The target is a bacterial Lcl C-terminal domain-containing protein: MKTILLALLCTLGPLSNASAQTCQSDTIVASTPTERFTDHEDGTVTDTGTGLTWKVCSEGQSYNVSGGGCDSAAATYPWQGALQQAAAVNVASFAGQSDWRLPNQKELNSIIERQCIDPAINLEVFPSTPSDSFRTASPYAGSTDSAWLVYFYNGYGFPYGNSYYYFVRLVRGGQ

The starting binder is a nanobody, numbered sequentially along its chain: DVQLQASGGGSVQAGGSLRLSCVASQNVSSFFAMGWYRQVPGSQRERVALIFLDNIRYAGSVEGRFTISRDNAKNSIYLQMNNLKPEDSAVYYCRAMGFGDYWGQGTQVTVSS

Here is the predicted structure of the unmutated complex.
């Protein structure tokens, strides 16, 4: 009589990989809970808390309609290039819209997820978001050659030169 | 205006150790983030180790083998690299962020099998 012993899967807990987000959901209230967003299933989400509509993917990535994720590597842009990319997206009428733009610093800050780092964003809503700096439309008052950035490792804002290359997420709405 | 000078690269056999140094031209405590990145030809730079304020994070491929540290008195950060493997061969760059985003020139690390 053969006894088939099911091997007990003795899984060592997966060690954290370098790209794994860390969230303290038990001790910090989510600042951007998933239910705040309406997913239009066309590569856009509307944040019902702010009235802003965001592209799901970072610029340079492609929205995957069947899987809901973002394919390919995100691209980086100098400040003028970020503005030109928004114009190109509008010419293409992404999701049937022509009013896409670079967010200002306050708008980009509104999607920081304070309970998470690496990246500090809700990855259910904004999958494959790079854990580094994103461009804003907000000029830095201390230099005409600089604008504000948001470091999506943890959500810190800092100013730096308009000629350097950083990631972009586009937004529309909000008056 | 902020200068970062990386050094300490070289050639070692697998299982060996190296210590990278990065000296800043201003006080390293004034940056909110400092770290080490590496790049192999044909790939994008990858983050290896990061100090964010007082918190430290490592890439999974180097955790337990590499140690980042900061020495405010010497205006430096370091990367102690132990049990080196051929796949650790790359150009290593230090980075500092705070009122700007600054990169050092690279230092080559080559690990022979």
């Amino acid at each position: 009589m053969k006894t088939i012993l099911l091997a007990l899967l003795c899984t060592l807990g997966p060690l954290s990989n370098a790209s794994a987000q860390t969230c303290q959901s038990d001790t910090i209230v989510a600042s951007t809970p998933t239910e705040r967003f309406t997913d239009h299933e066309d590569g856009t989400v509307t944040d019902t808390g702010t009235g802003l509509t965001w592209k799901v993917c970072s610029e340079g990535q492609s929205y995957n309609v069947s899987g809901g994720g973002c394919d390919s590597a995100a691209a980086t842009y100098p400040w003028q290039g970020a503005l030109q990319q928004a114009a190109a997206v509008n010419v293409a009428s992404f999701a049937g819209q022509s009013d896409w733009r670079l967010p200002n610093q306050k708008e980009l800050n509104s999607i920081i997820e304070r309970q998470c780092i690496d990246p500090a964003i809700n990855l259910e809503v904004f999958p494959s978001t790079p854990s580094d700096s994103f461009r804003t439309a907000s000029p830095y008052a201390g230099s005409t050659d600089s604008a504000w950035l948001v470091y999506f490792y943890n959500g810190y804002g800092f100013p730096y030169g308009n000629s350097y290359y950083y990631f972009v997420r586009l937004v529309r709405g909000g008056q | 205006d902020v200068q970062l000078q990386a050094s300490g690269g070289g050639s070692v056999q697998a299982g060996g150790s190296l210590r990278l140094s990065c000296v800043a031209s201003q006080n390293v405590s004034s940056f909110f983030a400092m770290g080490w990145y590496r790049q192999v030809p044909g790939s994008q730079r990858e983050r290896v180790a990061l100090i964010f304020l007082d918190n430290i994070r490592y890439a999974g491929s180097v955790e337990g083998r590499f140690t980042i540290s900061r020495d405010n008195a010497k205006n430096s950060i370091y990367l102690q690299m132990n049990n080196l493997k051929p796949e650790d061969s790359a150009v290593y760059y230090c980075r500092a962020m705070g009122f700007g985003d600054y990169w050092g020139q690279g230092t080559q690390v080559t690990v022979s099998s």

Every structure and every effect on binding described here comes from computation, not experiment.

## Variant 1: position 101

The binder's Asp101, in CDR3, is swapped to Ile. The aspartate lies against the target's Phe158, Tyr160 and Tyr166, hydrogen-bonding to Tyr166 and, through backbone, to Tyr160.

The swap is predicted to be strongly deleterious, so the starting sequence remains the working design. No reliable binding pose emerges. Isoleucine's side chain cannot hydrogen-bond, and losing the link to Tyr166 may be part of the cost.

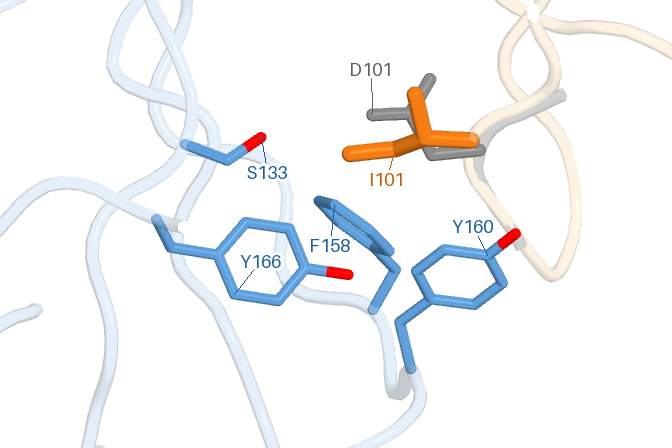
Asp101 to Ile near the target's Phe158, Tyr160 and Tyr166, with the old side chain gray, the new one orange and target residues blue. Here and below, any dashes link polar atoms that lie close in one sampled model; the text goes by what most predictions agree on, which may be fewer bonds.

## Variant 2: positions 50 and 59

In CDR2, Leu50 goes to Phe and Ala59 to Tyr. Leu50 rests on the target's Tyr153, while Ala59 only grazes its Ala18.

The pair underperforms in silico and is dropped. Tyr59 packs against and hydrogen-bonds to Tyr153, but Phe50 has no consistent contact. The pose shifts, adding contacts with the target's Ile117, Tyr151 and Tyr156. The extra bulk may displace the binder from a better fit.

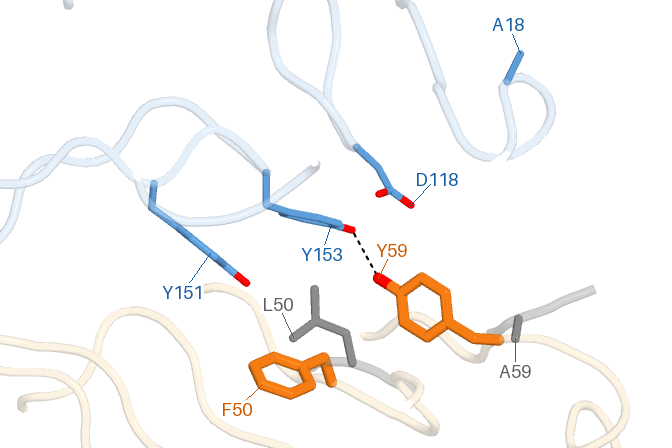
Leu50 to Phe and Ala59 to Tyr, with the target's Ala18, Tyr151 and Tyr153.

## Variant 3: positions 32 and 99

Phe32 goes to Trp in CDR1, and Phe99 to Ser in CDR3. Phe32 sits against the target's Tyr151, Tyr156 and Phe158, and Phe99 against its Pro159.

This variant is predicted to bind better and becomes the working design. Trp32 keeps all three aromatic partners, while Ser99 just brushes Pro159. The broader indole ring may cover the aromatic patch more fully, though either swap could supply the gain.

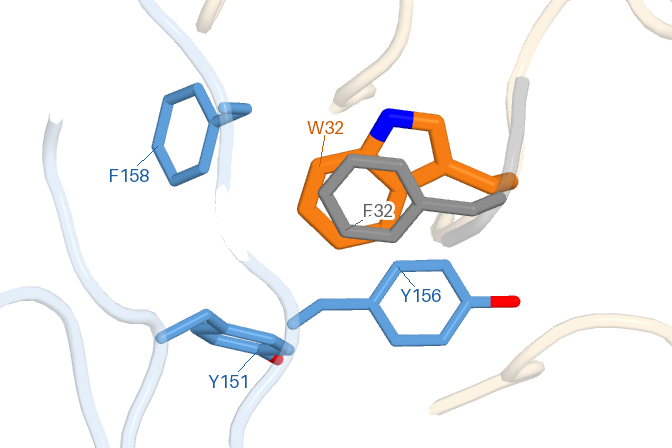
Phe32 to Trp, with the target's Tyr151, Tyr156 and Phe158.

## Variant 4: positions 52, 55 and 97

Phe52 goes to Val and Asn55 to Ile in CDR2, with Met97 to Leu in CDR3. Phe52 now touches the target's Tyr151, Tyr153, Asn154 and Tyr156. Asn55 has no regular partner, and Met97 meets the target's Tyr151 and Phe158.

Together the swaps are computed to be favorable, and all are kept. Val52 touches only Tyr153, Ile55 reaches the target's Ile117, and Leu97 retains methionine's partners. Relieved crowding at 52 or the new hydrophobic contact at 55 could explain the improvement.

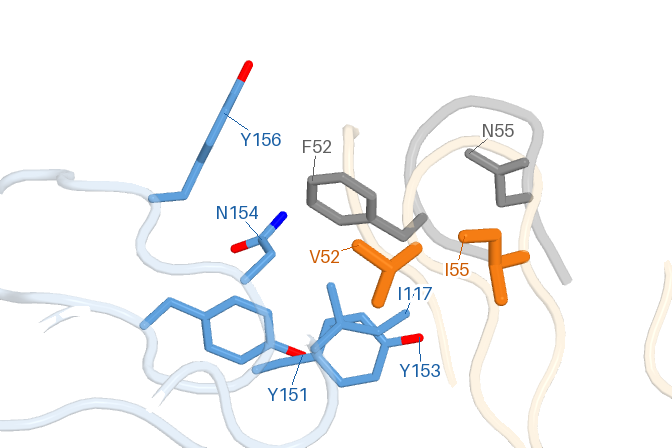
Phe52 to Val and Asn55 to Ile, with the target's Ile117, Tyr151, Tyr153, Asn154 and Tyr156.

## Variant 5: position 53

Leu53, a CDR2 residue with no lasting target contact, is swapped to Gly.

The swap is expected to help and joins the working design. Gly53 has no lasting contact either, so contacts do not explain the gain. Glycine allows backbone angles that other residues disfavor, which might let the loop settle more comfortably.

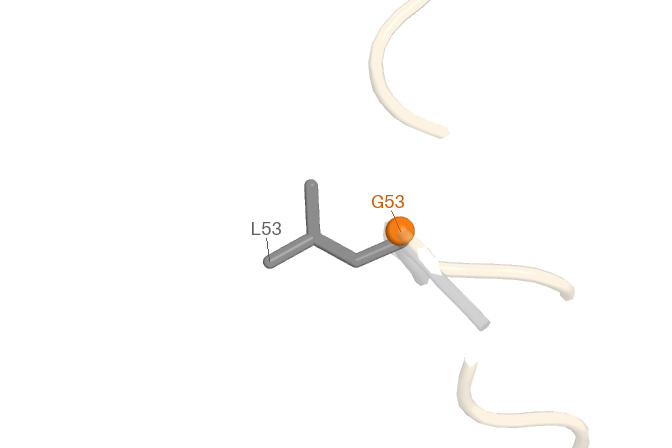
Leu53 to Gly, with no target residue close enough to draw.

## Variant 6: positions 99 and 101

Ser99 goes to Thr and Asp101 to Phe. Ser99 skims the target's Pro159 and Tyr160, while Asp101 packs and hydrogen-bonds with its Tyr160 and Tyr166.

Predicted binding is much worse, and neither swap is kept. The complex has no dependable pose. Phenylalanine might seem suited to aromatic neighbors, but it probably crowds a site that favors a short polar group.

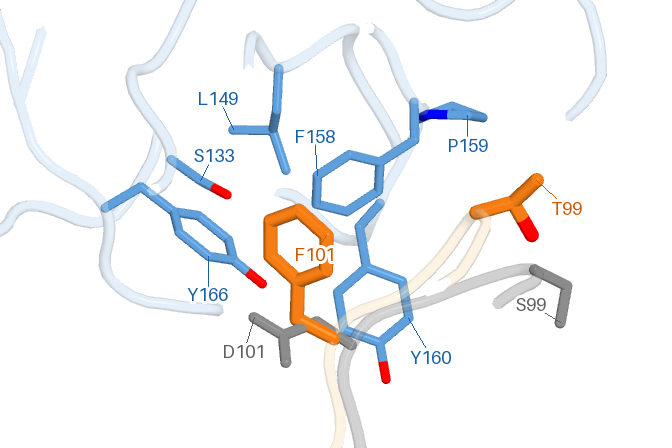
Ser99 to Thr and Asp101 to Phe, laid onto the earlier pose near the target's Pro159, Tyr160 and Tyr166.

## Variant 7: positions 55 and 101

Ile55 goes to Pro and Asp101 to Glu. Ile55 now only brushes the target's Ile117 and Tyr153, and Asp101 bonds to its Tyr160 and Tyr166.

This combination is computed to be highly unfavorable and is discarded. Yet Pro55 packs against Ile117, and Glu101 reproduces the aspartate's contacts, leaving the loss unexplained. Proline's rigidity or glutamate's extra length could strain a loop.

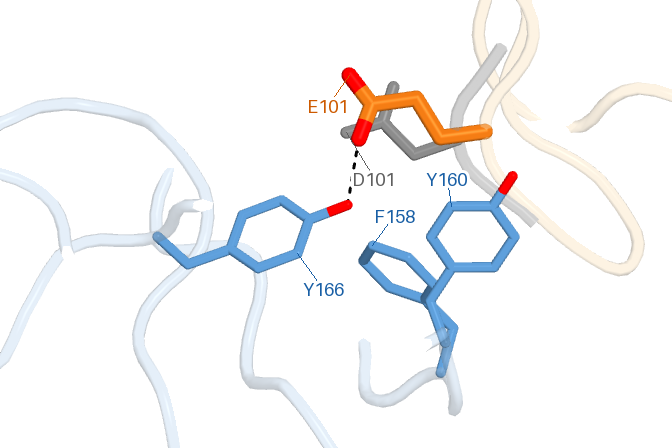
Asp101 to Glu, with the target's Phe158, Tyr160 and Tyr166.

## Variant 8: positions 58 and 101

Tyr58 goes to Phe in CDR2, and Asp101 to Tyr. Tyr58 makes a backbone hydrogen bond to the target's Ser19, and Asp101 engages its Tyr160 and Tyr166.

The swaps are expected to hurt badly, so the working design stands. No credible pose is found. Phenylalanine leaves the backbone chemistry at 58 intact, so suspicion falls more on the bulky, uncharged ring at 101.

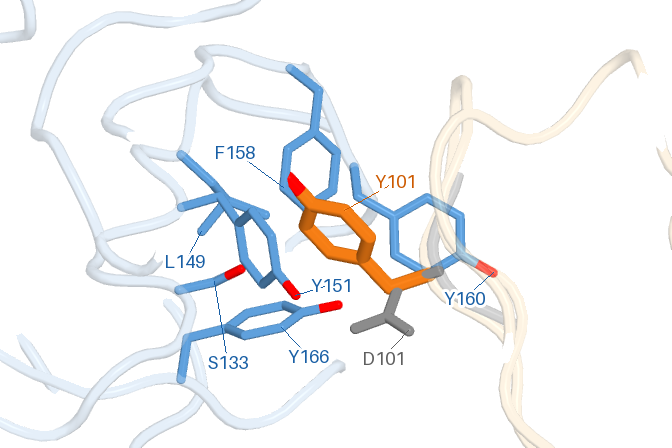
Asp101 to Tyr, laid onto the earlier pose near the target's Phe158, Tyr160 and Tyr166.

## Variant 9: positions 50, 55 and 102

Leu50 goes to Val, Ile55 to Met and, in CDR3, Tyr102 to His. Leu50 leans on the target's Tyr153, Ile55 grazes its Ile117 and Tyr153, and Tyr102 lies against its Tyr160.

The variant is predicted to bind worse and is set aside. Met55 packs on Ile117, His102 keeps Tyr160, and the binder's Val52 gains the target's Tyr151. Val50, however, hardly reaches Tyr153, suggesting that valine is too short here.

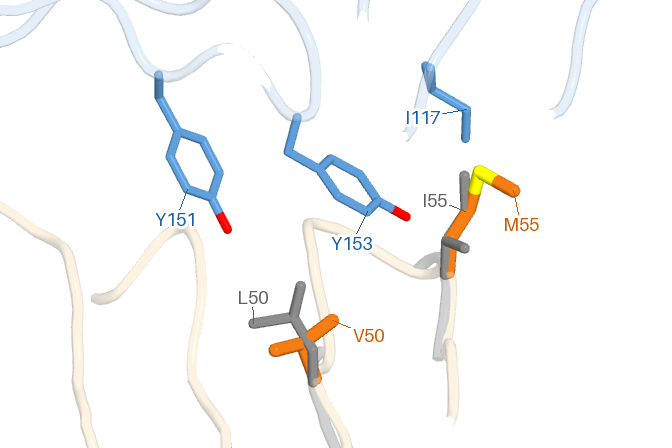
Ile55 to Met and Leu50 to Val, with the target's Ile117, Tyr151 and Tyr153.

## Variant 10: positions 58, 59 and 97

Tyr58 goes to Thr, Ala59 to Lys and Leu97 to Glu. Tyr58 bonds through backbone to the target's Ser19, which Ala59 lightly touches. Leu97 sits against the target's Tyr151 and Phe158.

The trio underperforms severely in silico and is rejected. Its pose is uncertain. A plausible cause is Glu97, since burying a carboxylate against aromatic rings means stripping away its water without a compensating charge.

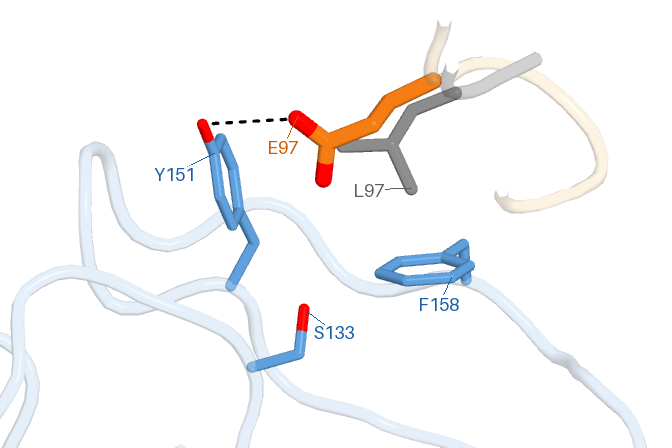
Leu97 to Glu, with the target's Ser133, Tyr151 and Phe158.

## Variant 11: positions 58, 100 and 102

Tyr58 goes to Phe, Gly100 to Leu and Tyr102 to Trp. Tyr58 has its backbone bond to the target's Ser19. In CDR3, Gly100 skims the target's Tyr160 and Tyr102 packs against it.

These swaps are predicted to be very deleterious and are not kept. Phe58 loses steady contact, and Leu100 presses on Tyr160 while Trp102 scarcely meets it. Larger side chains flanking Asp101 may distort the loop.

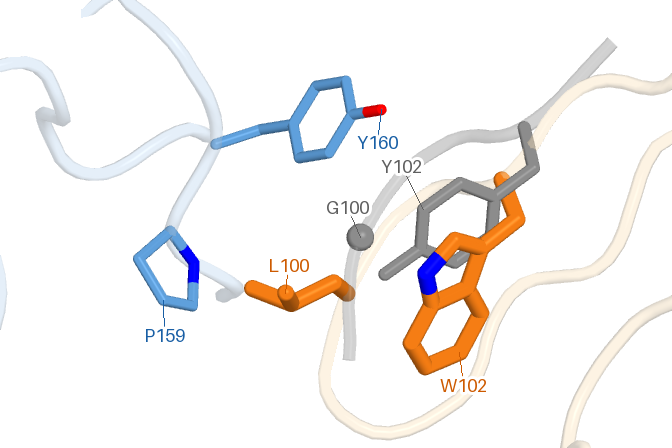
Gly100 to Leu and Tyr102 to Trp, with the target's Pro159 and Tyr160.

## Variant 12: positions 32 and 52

Trp32 goes to Phe and Val52 to Phe, both their starting residues. Trp32 covers the target's Tyr151, Tyr156 and Phe158, and Val52 touches its Tyr153.

Binding is predicted to be far worse, so Trp32 and Val52 stay. Phe32 keeps the same partners, Phe52 adds the target's Asn154 and Tyr156, and the binder's framework Arg47 gains Tyr153. The contacts grow more numerous but perhaps fit less well.

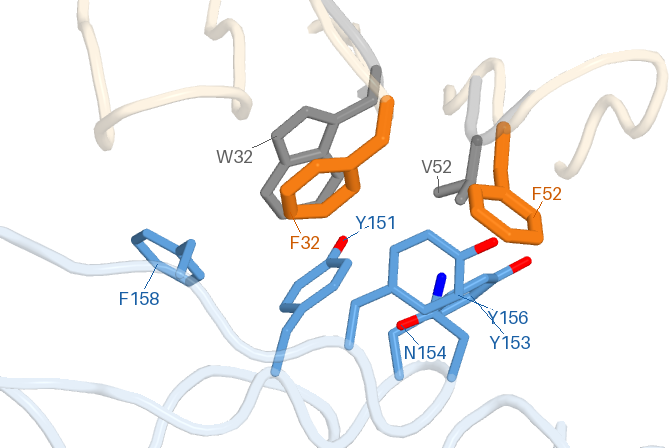
Trp32 to Phe and Val52 to Phe, with the target's Tyr151, Tyr153, Asn154, Tyr156 and Phe158.

## Variant 13: position 101

Asp101, which packs and hydrogen-bonds with the target's Tyr160 and Tyr166, goes to Glu on its own.

The swap is computed to be strongly unfavorable, and aspartate stays. Glu101 preserves those interactions, but the binder's Leu97 loses the target's Phe158. One extra methylene may push CDR3 out of position, and this swap could also account for the loss in variant 7.

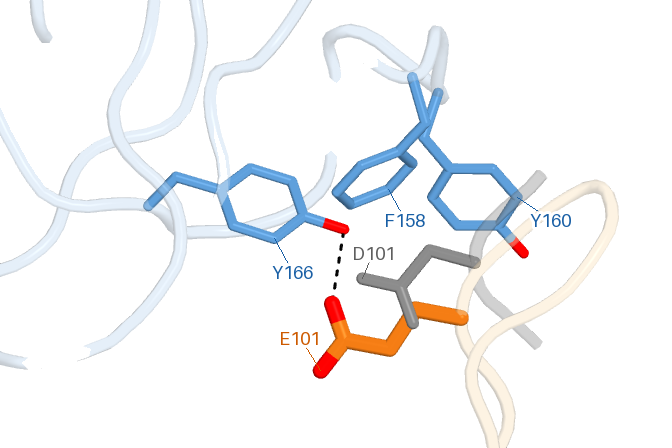
Asp101 to Glu, with the target's Phe158, Tyr160 and Tyr166.

## Variant 14: positions 52 and 97

Val52 goes to Phe and Leu97 to Met. Val52 contacts the target's Tyr153, and Leu97 its Tyr151 and Phe158.

This pair is expected to hurt considerably and is dropped. Met97 keeps leucine's partners, while Phe52 spreads across the target's Tyr151, Tyr153 and Asn154. Variant 12 also carries Phe52, which suggests that a ring is too large here, although it is never tested alone.

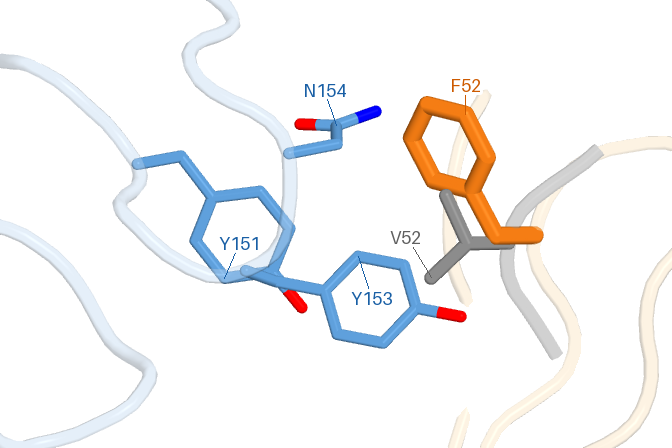
Val52 to Phe, with the target's Tyr151, Tyr153 and Asn154.

## Variant 15: positions 58 and 101

Tyr58 goes to Val and Asp101 to Phe. The old residues hydrogen-bond to the target, Tyr58 at Ser19 and Asp101 at Tyr160 and Tyr166.

In silico, the variant underperforms by a wide margin and is discarded. As with the other rings at 101, no trustworthy pose results. Losing the aspartate may be enough, so little can be concluded about Val58.

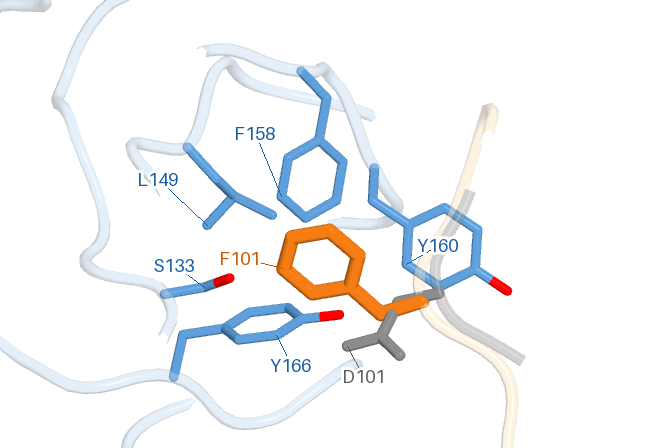
Asp101 to Phe, laid onto the earlier pose near the target's Phe158, Tyr160 and Tyr166.

## Variant 16: positions 52, 95 and 102

Val52 goes to Leu, Arg95 to Lys and Tyr102 to Phe. Val52 and Tyr102 rest on the target's Tyr153 and Tyr160, respectively. Arg95, in CDR3, forms a salt bridge with its Asp132.

Conservative as they look, the swaps are predicted to be highly deleterious, and none is kept. The binder finds no reliable pose. Lysine may not match arginine's reach and paired hydrogen bonds, or leucine may crowd position 52.

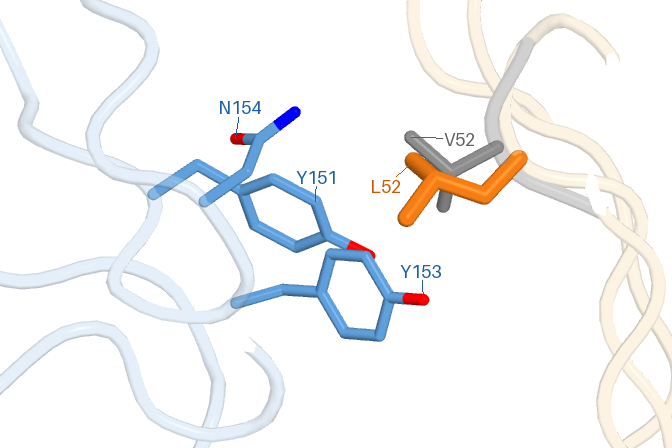
Val52 to Leu, laid onto the earlier pose near the target's Tyr151, Tyr153 and Asn154.

## Variant 17: positions 57, 58 and 97

Arg57 goes to Asn, Tyr58 to Leu and Leu97 to Asn. Arg57, in CDR2, forms a salt bridge with the target's Asp118, hydrogen-bonds to its Thr22 and lies against its Tyr153. Tyr58 bonds to the target's Ser19, and Leu97 meets its Tyr151 and Phe158.

The computed effect is very unfavorable, leaving the working design unchanged. The pose is unresolved. Asparagine offers neither the charge at 57 nor the hydrophobic surface at 97, and either loss could matter.

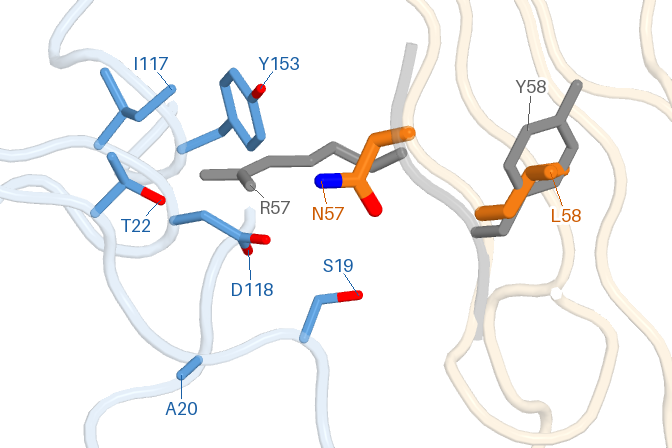
Arg57 to Asn and Tyr58 to Leu, laid onto the earlier pose near the target's Ser19, Thr22, Asp118 and Tyr153.

## Variant 18: positions 57, 58 and 101

Arg57 goes to Ser, Tyr58 to Ala and Asp101 to Asn. On the target, Arg57 engages Thr22, Asp118 and Tyr153, Tyr58 bonds to Ser19, and Asp101 holds Tyr160 and Tyr166.

This variant is predicted to bind much worse and is rejected. No convincing pose appears. Serine cannot replace the salt bridge, and asparagine keeps aspartate's size without its charge, so both loops may lose their grip.

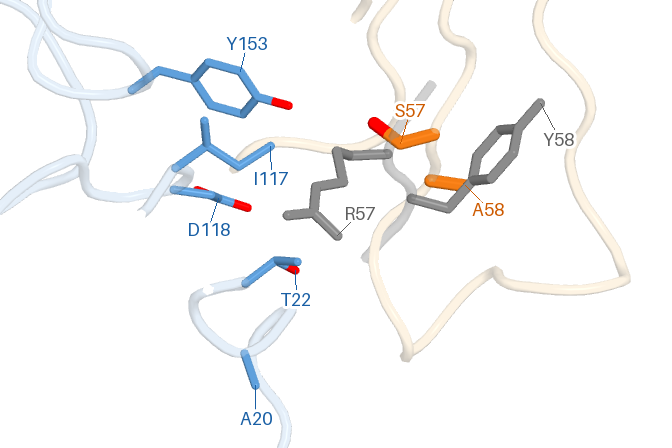
Arg57 to Ser and Tyr58 to Ala, laid onto the earlier pose near the target's Thr22, Asp118 and Tyr153.

## What the predictions favor

The best design overall is variant 5, which carries Phe32 to Trp, Phe52 to Val, Leu53 to Gly, Asn55 to Ile, Met97 to Leu and Phe99 to Ser. It is predicted to bind far better than the start, with a confidently modelled interface.

Its sequence is: DVQLQASGGGSVQAGGSLRLSCVASQNVSSFWAMGWYRQVPGSQRERVALIVGDIIRYAGSVEGRFTISRDNAKNSIYLQMNNLKPEDSAVYYCRALGSGDYWGQGTQVTVSS

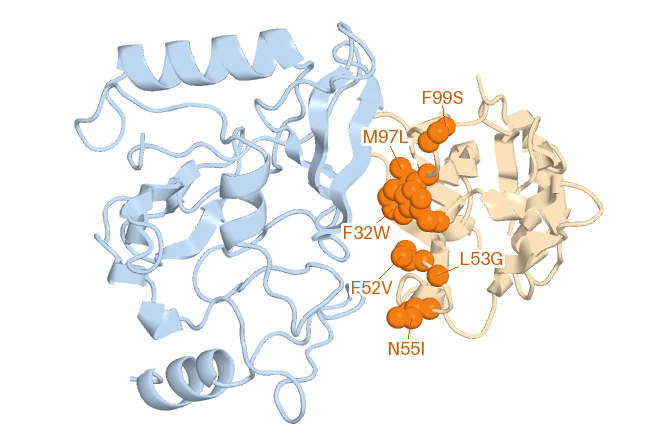
The whole final complex, with the target pale blue, the binder pale orange and side chains that differ from the start as orange spheres.

The predictions favor well-sized hydrophobic side chains against the target's aromatic surface. The binder's Trp32 and Leu97 cover the target's Tyr151 and Phe158, with Trp32 also reaching Tyr156. Binder Leu50 and a small Val52 meet target Tyr153, and binder Tyr102 meets target Tyr160. Glycine is preferred to leucine at binder position 53, despite making no steady contact.

Polar contacts complete the modelled interface. The binder's Arg47 and Arg57 pair with the target's Asp118, its Arg95 pairs with target Asp132, and its Tyr58 makes a backbone bond to target Ser19. None of these is tested alone. The clearest preference is for the short, acidic Asp101 beside the target's Tyr160 and Tyr166, where even glutamate is strongly disfavored.

The predictions argue against replacing Asp101 and, less directly, against bulk at binder positions 52 and 100, polar residues at 97, and giving up the arginines at 57 and 95. Added contacts are not enough when they come with a poorer fit.